Biochemist: The target is an immunity protein 63 domain-containing protein from Mycobacteriaceae: MKSLLEFFLHYLDFLYLDPRYHVTDSTTSGDPTTNASLTLTGPLISLELTNDRGQFGFAIAPTALAESPDNWFRATLIRQYLDDYDETNVVSPDETVAWIRSNRDRIEQLFVEGEAEHSCEELINLAKALAIKYFGPPQG

The starting nanobody, numbered sequentially along its chain, is: QLQLVESGGGLVQAGGSLRLSCTASGSVQFMGWFRQGPGKEREFVAVIDVFFRGTYYVDSVKGRFTISRDNAKNTLYLQMNSLKSEDTAVYYCAAVDPNDLRKKYWGKGTRVTVSS

Here is the predicted structure of the unmutated complex.
């Protein structure tokens, strides 16, 4: 939780200073790993910051559909969907946050009322296609 | 080198249930299950993003199979209900490296046989 909060405070000011965004959930788990998460909820999107064994990850959901776990998408998948960014070009967590900051309005537009279900369907289909692409035949 | 260890395969009657497990030895971006039936190509079954809640299934198993993960144990599960003879296959656990998404890891597979 400490390293996750330090990262949050340093990089996510564009969300926690926005009065429309609120911290709505947090989790911690015991060692031997550092597993923690923090969820911010805005009017259109919800964002979860996760630390899993020292790896920071970012998931985004339409707030209206966030109760379904299937509607949470990794930020790099959304970036691939919006920008044709190849997520196999792995970047640091702070670069991922910089992209979210610069593209927040575009991400929110995916998830406006009337569009959110369609955008989720397209993102789910992309995630399935990428799973097939990333996994080759069994190795030896 | 990341290792994936599957367990839980076996022989089961049609309509029965089985739970597969896969433990990863280190950090992964996402994990999934694939299967290869007799004389068939390997096919996608289900995938979970390890950090996030998203789960995705092939249509033929949707509503019957449930993928889940115990984050603390780094263990992936596949709960298989209402099994059919066409579910007979070797089931492979697969994972993707969080720092190089082109780097893939495969388990050795666990055999599931559904008898009529």
């Amino acid at each position: 939780m400490k390293s996750l909060l330090e990262f949050f405070l340093h990089y996510l000011d564009f969300l926690y200073l926005d009065p429309r965004y609120h911290v709505t959930d947090s989790t911690t788990s015991g060692d031997p790993t550092t597993n923690a998460s923090l969820t911010l909820t805005g009017p259109l999107i919800s964002l979860e910051l996760t630390n899993d064994r020292g790896q920071f990850g970012f998931a985004i959901a339409p707030t209206a559909l966030a109760e379904s776990p299937d509607n949470w998408f990794r930020a790099t998948l959304i970036r691939q969907y919006l920008d044709d960014y190849d997520e196999t070009n792995v970047v640091s967590p702070d670069e991922t946050v910089a992209w979210i900051r610069s593209n927040r309005d575009r991400i929110e537009q995916l998830f406006v009322e009337g569009e959110a279900e369609h955008s989720c369907e397209e993102l789910i289909n992309l995630a399935k296609a990428l799973a097939i692409k990333y996994f080759g035949p069994p190795q030896g | 080198q990341l290792q994936l260890v599957e367990s839980g395969g076996g022989l089961v009657q049609a309509g029965g249930s089985l739970r597969l497990s896969c433990t990863a030895s280190g950090s992964v971006q996402f994990m999934g299950w694939f299967r290869q039936g007799p004389g068939k190509e390997r096919e996608f079954v289900a995938v979970i993003d390890v950090f996030f809640r998203g789960t995705y299934y092939v249509d033929s198993v949707k509503g019957r199979f449930t993928i889940s993960r115990d984050n603390a144990k780094n263990t992936l599960y596949l709960q298989m209900n209402s099994l059919k003879s066409e579910d007979t296959a070797v089931y492979y656990c697969a994972a993707v490296d969080p720092n190089d998404l082109r780097k893939k890891y495969w388990g050795k597979g666990t055999r599931v046989t559904v008898s009529s």

Structural biologist: All structures and outcomes here come from comparing computed models of the complex, and none is measured.

Biochemist: What does Val28Ile/Phe30Trp do to the nanobody?

Structural biologist: It ranks lower than the starting design, which remains the current lead. In the first binding loop, Val28 only grazes target Gln55, while Phe30 rests against target Arg74, Tyr134 and Phe135. Tryptophan may be too bulky there, but the candidate cannot be placed reliably, and neither mutation is isolated.

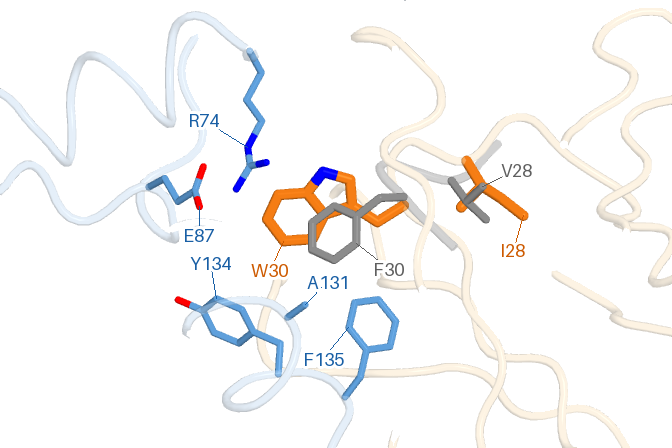
Val28Ile/Phe30Trp near target Arg74, Tyr134 and Phe135, with old side chains gray, new ones orange and target residues blue. The close-ups each come from a single predicted structure, whose polar contacts are dashed; some don't hold up in repeat predictions, and the text doesn't count them.

Biochemist: How about Val50Ile, in the second loop?

Structural biologist: It is predicted to be neutral and is not kept. Either side chain just brushes target Asp52, so the extra carbon seems to find nothing to cover.

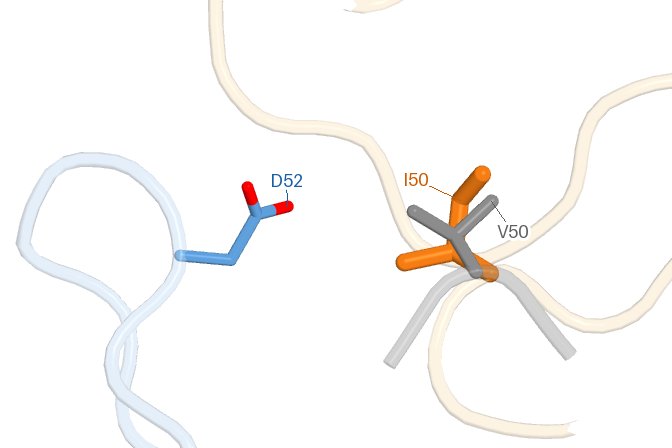
Val50Ile beside target Asp52.

Biochemist: And Val28Thr/Val96Met?

Structural biologist: Predicted binding is weaker. Val96, in the third loop, sits against target Phe135, where a compact branched side chain may fit better than a long, flexible one. With no dependable model of the new complex, though, a cost from the polar Thr28 is also possible.

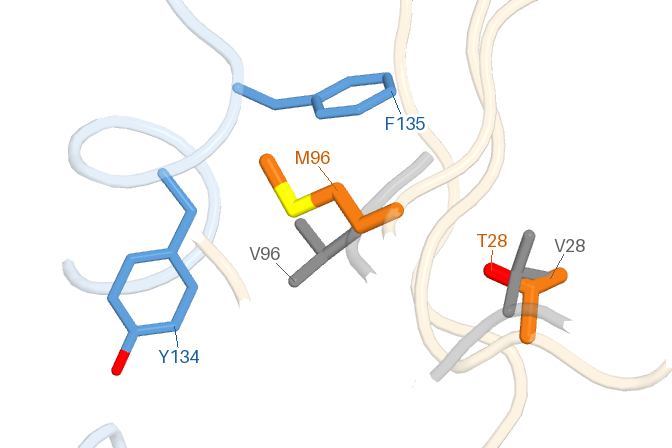
Val28Thr/Val96Met with target Tyr134 and Phe135.

Biochemist: What happens with Phe52Glu/Asp100Leu?

Structural biologist: Predicted affinity decreases sharply. Phe52 lies across target Gly57, Phe58 and Ala59 on a strand and also meets target Arg74, whereas Asp100 has no consistent partner. The candidate's placement is uncertain, but swapping that broad ring for a charged group that prefers water is the likelier cause.

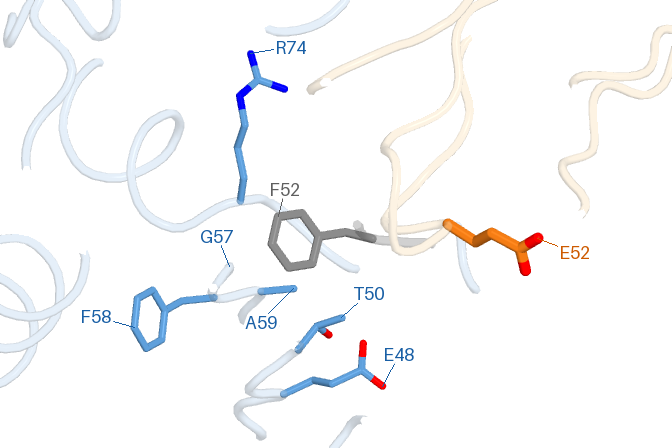
Phe52Glu, overlaid on the earlier design's pose, with target Gly57, Phe58, Ala59 and Arg74.

Biochemist: What about Tyr56Pro?

Structural biologist: It ranks about level with the current lead, so tyrosine stays. The ring lies along a target helix at Ile124, Ala127 and Lys128. Proline reaches only Lys128, and binder Arg42 and Trp106 lose touch with target Pro138. Those lost contacts apparently count for little.

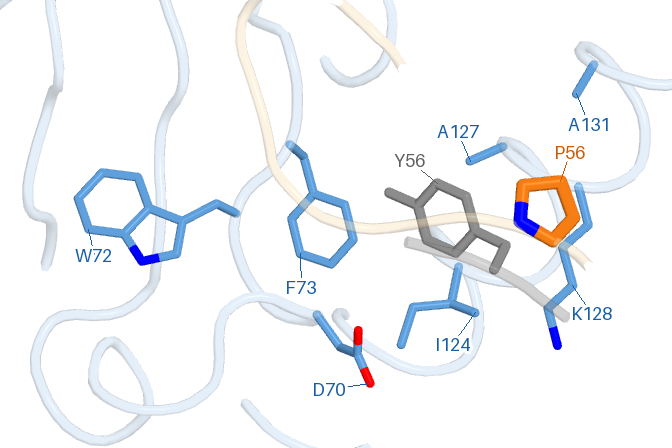
Tyr56Pro with target Ile124, Ala127 and Lys128.

Biochemist: How does Leu101Asn/Arg102Asn fare?

Structural biologist: The pair is predicted to be deleterious. Leu101 leans on Glu87 and Thr88 in a target loop, and Arg102 hydrogen-bonds to that threonine. Asn101 still meets target Thr88, along with Tyr134, but Asn102 holds no lasting contact. Both the loss of nonpolar surface and the shorter reach could contribute.

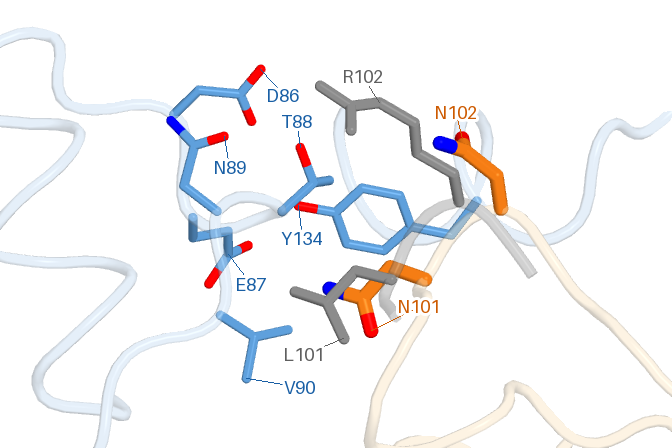
Leu101Asn/Arg102Asn with target Glu87, Thr88 and Tyr134.

Biochemist: And Asp49Trp/Ala95Phe?

Structural biologist: That candidate ranks lower. Asp49 forms a salt bridge with target Arg74, and Ala95 skims target Phe135. Tryptophan cannot supply the charge, and two large rings may crowd the site, although no trustworthy pose emerges to show which matters.

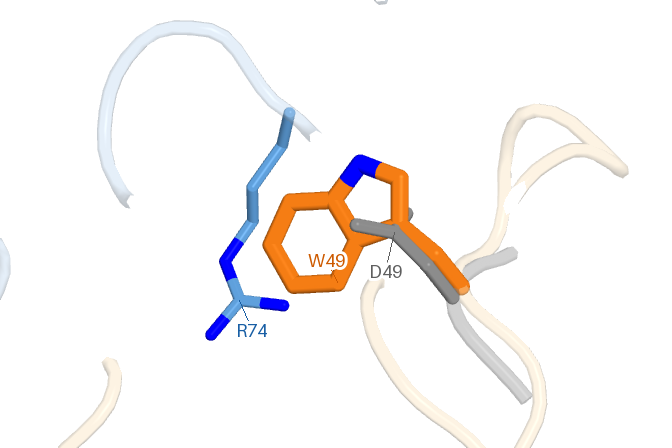
Asp49Trp beside target Arg74.

Biochemist: What comes of Pro98Arg/Asn99Leu?

Structural biologist: Predicted affinity is essentially unchanged, and neither is adopted. Arg98 rests on target Gln55 as proline does, and Leu99, like asparagine, stays at the fringe near target Val90. Elsewhere, contacts including the salt bridge from binder Arg69 to target Asp52 disappear without an evident net cost.

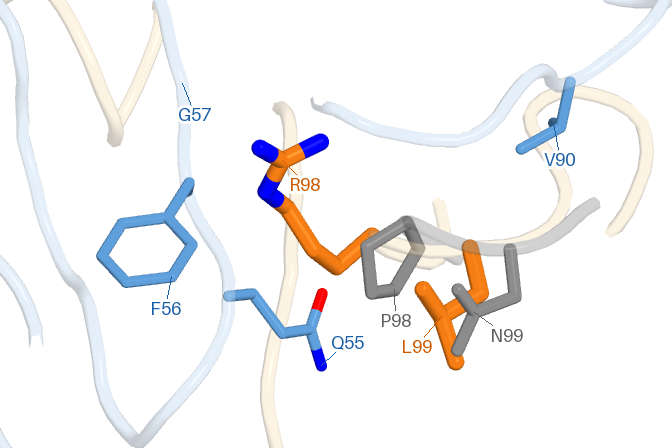
Pro98Arg/Asn99Leu with target Gln55 and Val90.

Biochemist: How about Gly54Asn/Lys104Ser?

Structural biologist: Predicted binding is stronger, and this becomes the current lead. Gly54 hardly reaches target Pro69 and Trp72, whereas Asn54 hydrogen-bonds to the Trp72 backbone. Lys104 bonds to the backbone of target Tyr134; the shorter Ser104 bonds to that of Phe135 and still sits against that residue. Binder Phe30 also gains target Ala131, while binder Arg53 leaves target Pro69 and Trp72. Short polar side chains seem well suited to these backbone groups, but the credit cannot be divided.

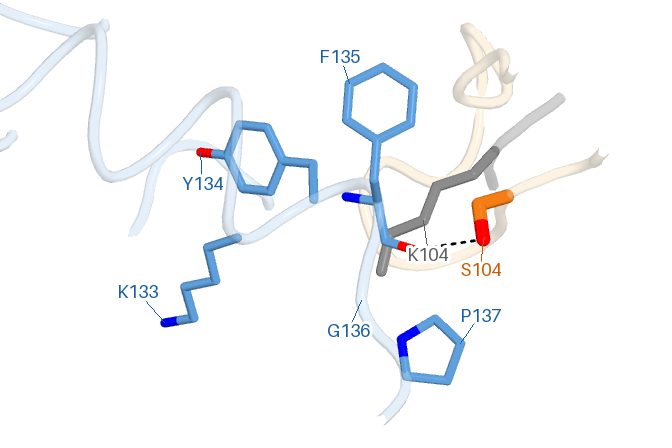
Lys104Ser with target Tyr134 and Phe135.

Biochemist: What does Phe51Met do?

Structural biologist: It ranks higher and is carried forward. Phe51 covers target Thr50, Asp52, Gln55 and Gly57; methionine gives up Thr50 and picks up Phe56. Target Ala131 also trades binder Tyr56 for Val47. A flexible nonpolar chain plausibly follows this strand surface better than a rigid ring.

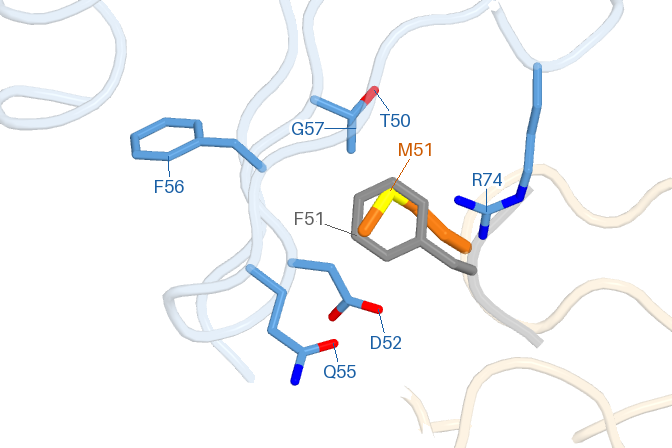
Phe51Met with target Thr50, Asp52, Gln55, Phe56 and Gly57.

Biochemist: And Val50Leu/Arg102Leu?

Structural biologist: Predicted affinity decreases. Binder position 50 remains marginal beside target Asp52, and Leu102 lies against target Thr88 as arginine does in the current lead. The contacts don't explain the drop.

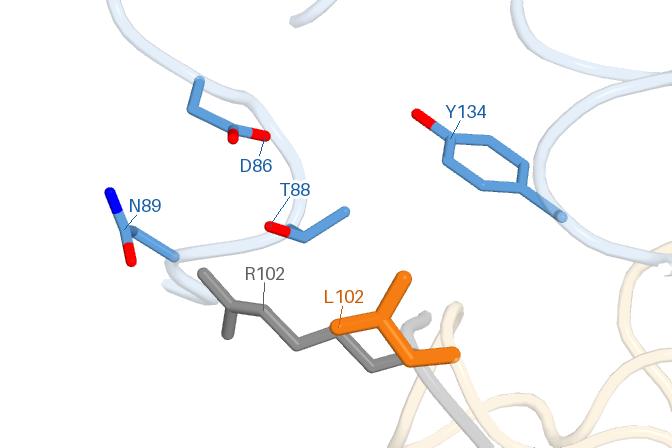
Arg102Leu near target Asp86, Thr88 and Asn89.

Biochemist: What about Gln29Tyr/Met51Arg?

Structural biologist: Predicted binding is much weaker. Gln29 has no stable partner, and Tyr29 only brushes target Arg74 and Thr76. Met51 fits closely against target Asp52, Gln55, Phe56 and Gly57, but Arg51 loses Gln55 and scarcely meets the rest, forming no salt bridge to the aspartate. That lost packing is the likelier culprit.

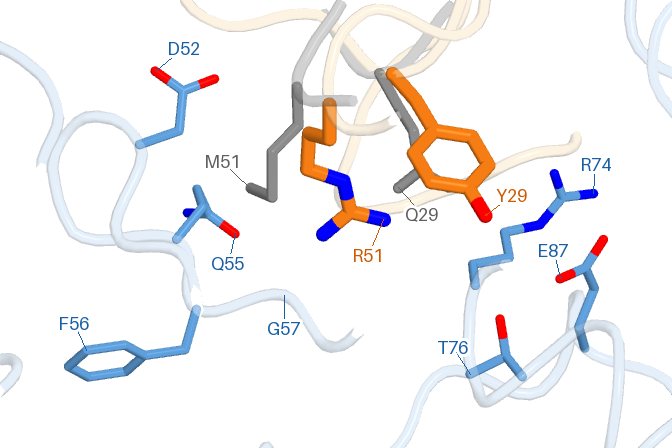
Gln29Tyr/Met51Arg with target Asp52, Gln55, Phe56, Gly57, Arg74 and Thr76.

Biochemist: How does Asp49Glu compare?

Structural biologist: It is predicted to be neutral, so aspartate stays. Glutamate preserves the salt bridge to target Arg74 and adds some packing against it, while binder Val47 loses target Ala131. Charge appears to matter more here than length.

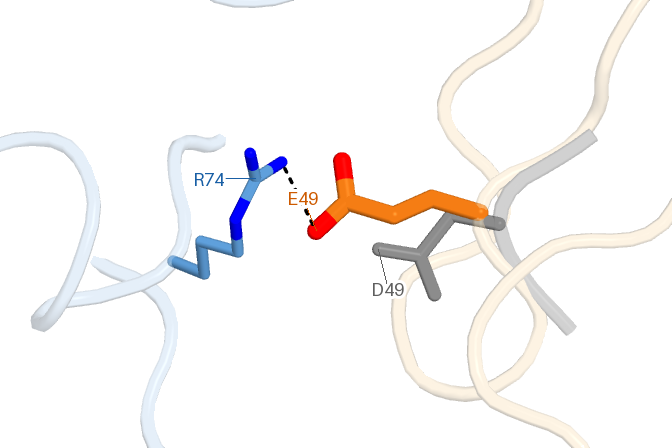
Asp49Glu beside target Arg74.

Biochemist: And Gln29Tyr alone?

Structural biologist: It ranks about the same and is not retained. Unlike glutamine, the tyrosine lies against target Arg74 and hydrogen-bonds to it, so an added contact need not bring a gain. This also points to Met51Arg as the source of the earlier pair's large drop.

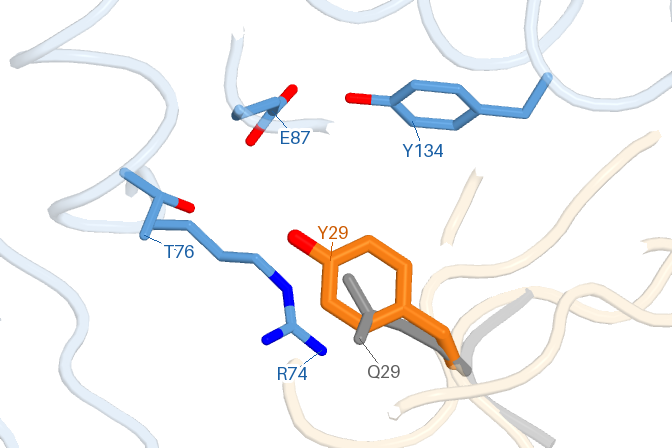
Gln29Tyr with target Arg74 and Thr76.

Biochemist: What happens with Asn54Gly/Pro98Arg?

Structural biologist: The combination is predicted to be deleterious. Pro98 only skims target Gln55 and Val90 in the current lead, and Arg98 gains a hydrogen bond to that glutamine. However, Gly54 forfeits the bond to the target Trp72 backbone, and binder Met51 loses target Asp52. This suggests that Asn54 is valuable, without isolating it.

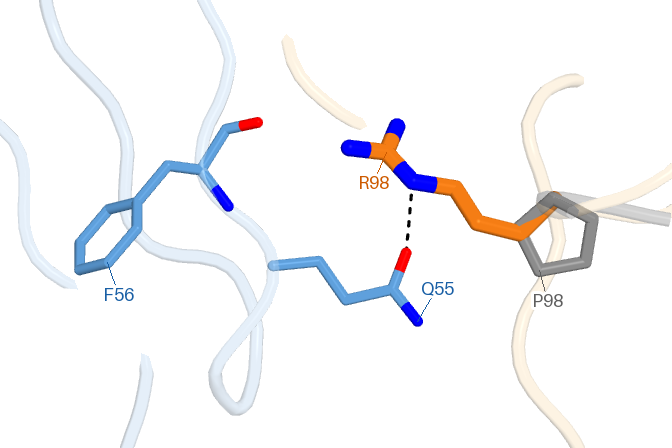
Pro98Arg with target Gln55 and Phe56.

Biochemist: And Arg53Gly/Pro98Arg?

Structural biologist: Predicted affinity increases, and both mutations join the current lead. Binder Arg53, originally paired with target Glu48, has no persistent contact by this stage, and glycine has none either. Arg98 again lies against target Gln55 and hydrogen-bonds to it, but now also forms a salt bridge with target Asp52. That bridge is absent from both earlier Arg98 candidates and may explain the difference, though glycine could also help by relaxing its loop.

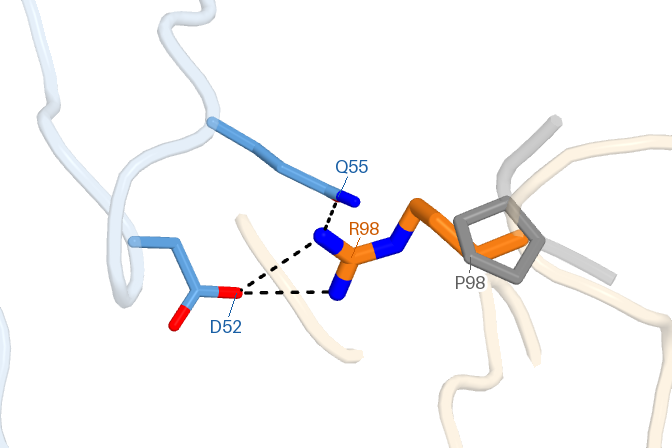
Pro98Arg with target Asp52 and Gln55.

Biochemist: What does Phe30Glu/Arg98Ser do?

Structural biologist: It ranks far lower. Phe30 touches target Arg74, Ala131, Tyr134 and Phe135, of which Glu30 keeps only Ala131. Ser98 loses the bridge to target Asp52 and hardly reaches Gln55, and the salt bridge between binder Asp49 and target Arg74 goes too. Losing aromatic packing and charge pairing together probably accounts for the size of the fall.

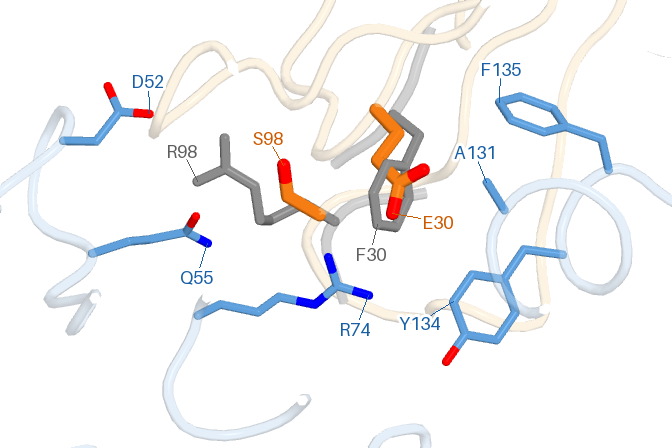
Phe30Glu/Arg98Ser with target Asp52, Gln55, Arg74, Ala131, Tyr134 and Phe135.

Biochemist: Which design ranks highest overall?

Structural biologist: The one carrying Phe51Met/Arg53Gly/Gly54Asn/Pro98Arg/Lys104Ser. It ranks far higher than the start, and its interface is confidently predicted. Its sequence is: QLQLVESGGGLVQAGGSLRLSCTASGSVQFMGWFRQGPGKEREFVAVIDVMFGNTYYVDSVKGRFTISRDNAKNTLYLQMNSLKSEDTAVYYCAAVDRNDLRKSYWGKGTRVTVSS

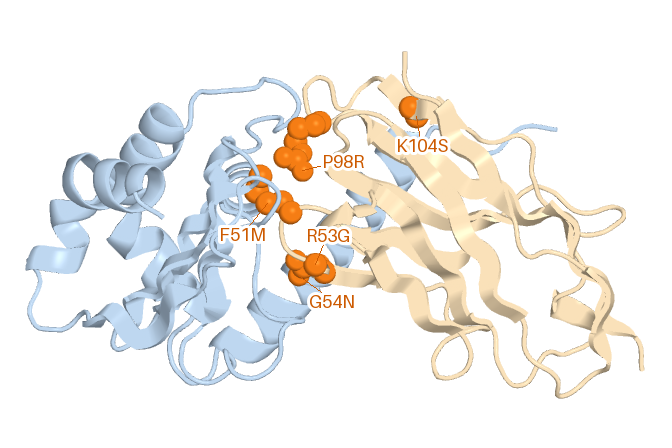
The whole final complex, with the target pale blue, the binder pale orange and side chains that differ from the start as orange spheres.

Biochemist: So what does this target want from a binder?

Structural biologist: The predictions favor nonpolar cover for two surfaces. Around the target helix bearing Tyr134 and Phe135, binder Phe30 and Val96 work alongside Phe34, Val47, Ala94 and Trp106, although those four are never varied. On the target strand around Gly57, the preference is for a flexible Met51 and an aromatic Phe52 from the binder.

Around that packing, they favor an acid at binder position 49 for target Arg74, an Arg98 able to reach target Asp52, here accompanied by Gly53, and short polar Asn54 and Ser104 for the target backbone at Trp72 and Phe135. Binder Leu101 and Arg102 seem worth keeping beside target Thr88, while binder positions 29 and 56 show some tolerance.

They disfavor the charged replacements tried at binder positions 30, 51 and 52, which accompany the largest drops, and bulkier residues such as Trp30, Trp49 and Met96. Since most of these mutations come in pairs, the individual preferences remain inferences.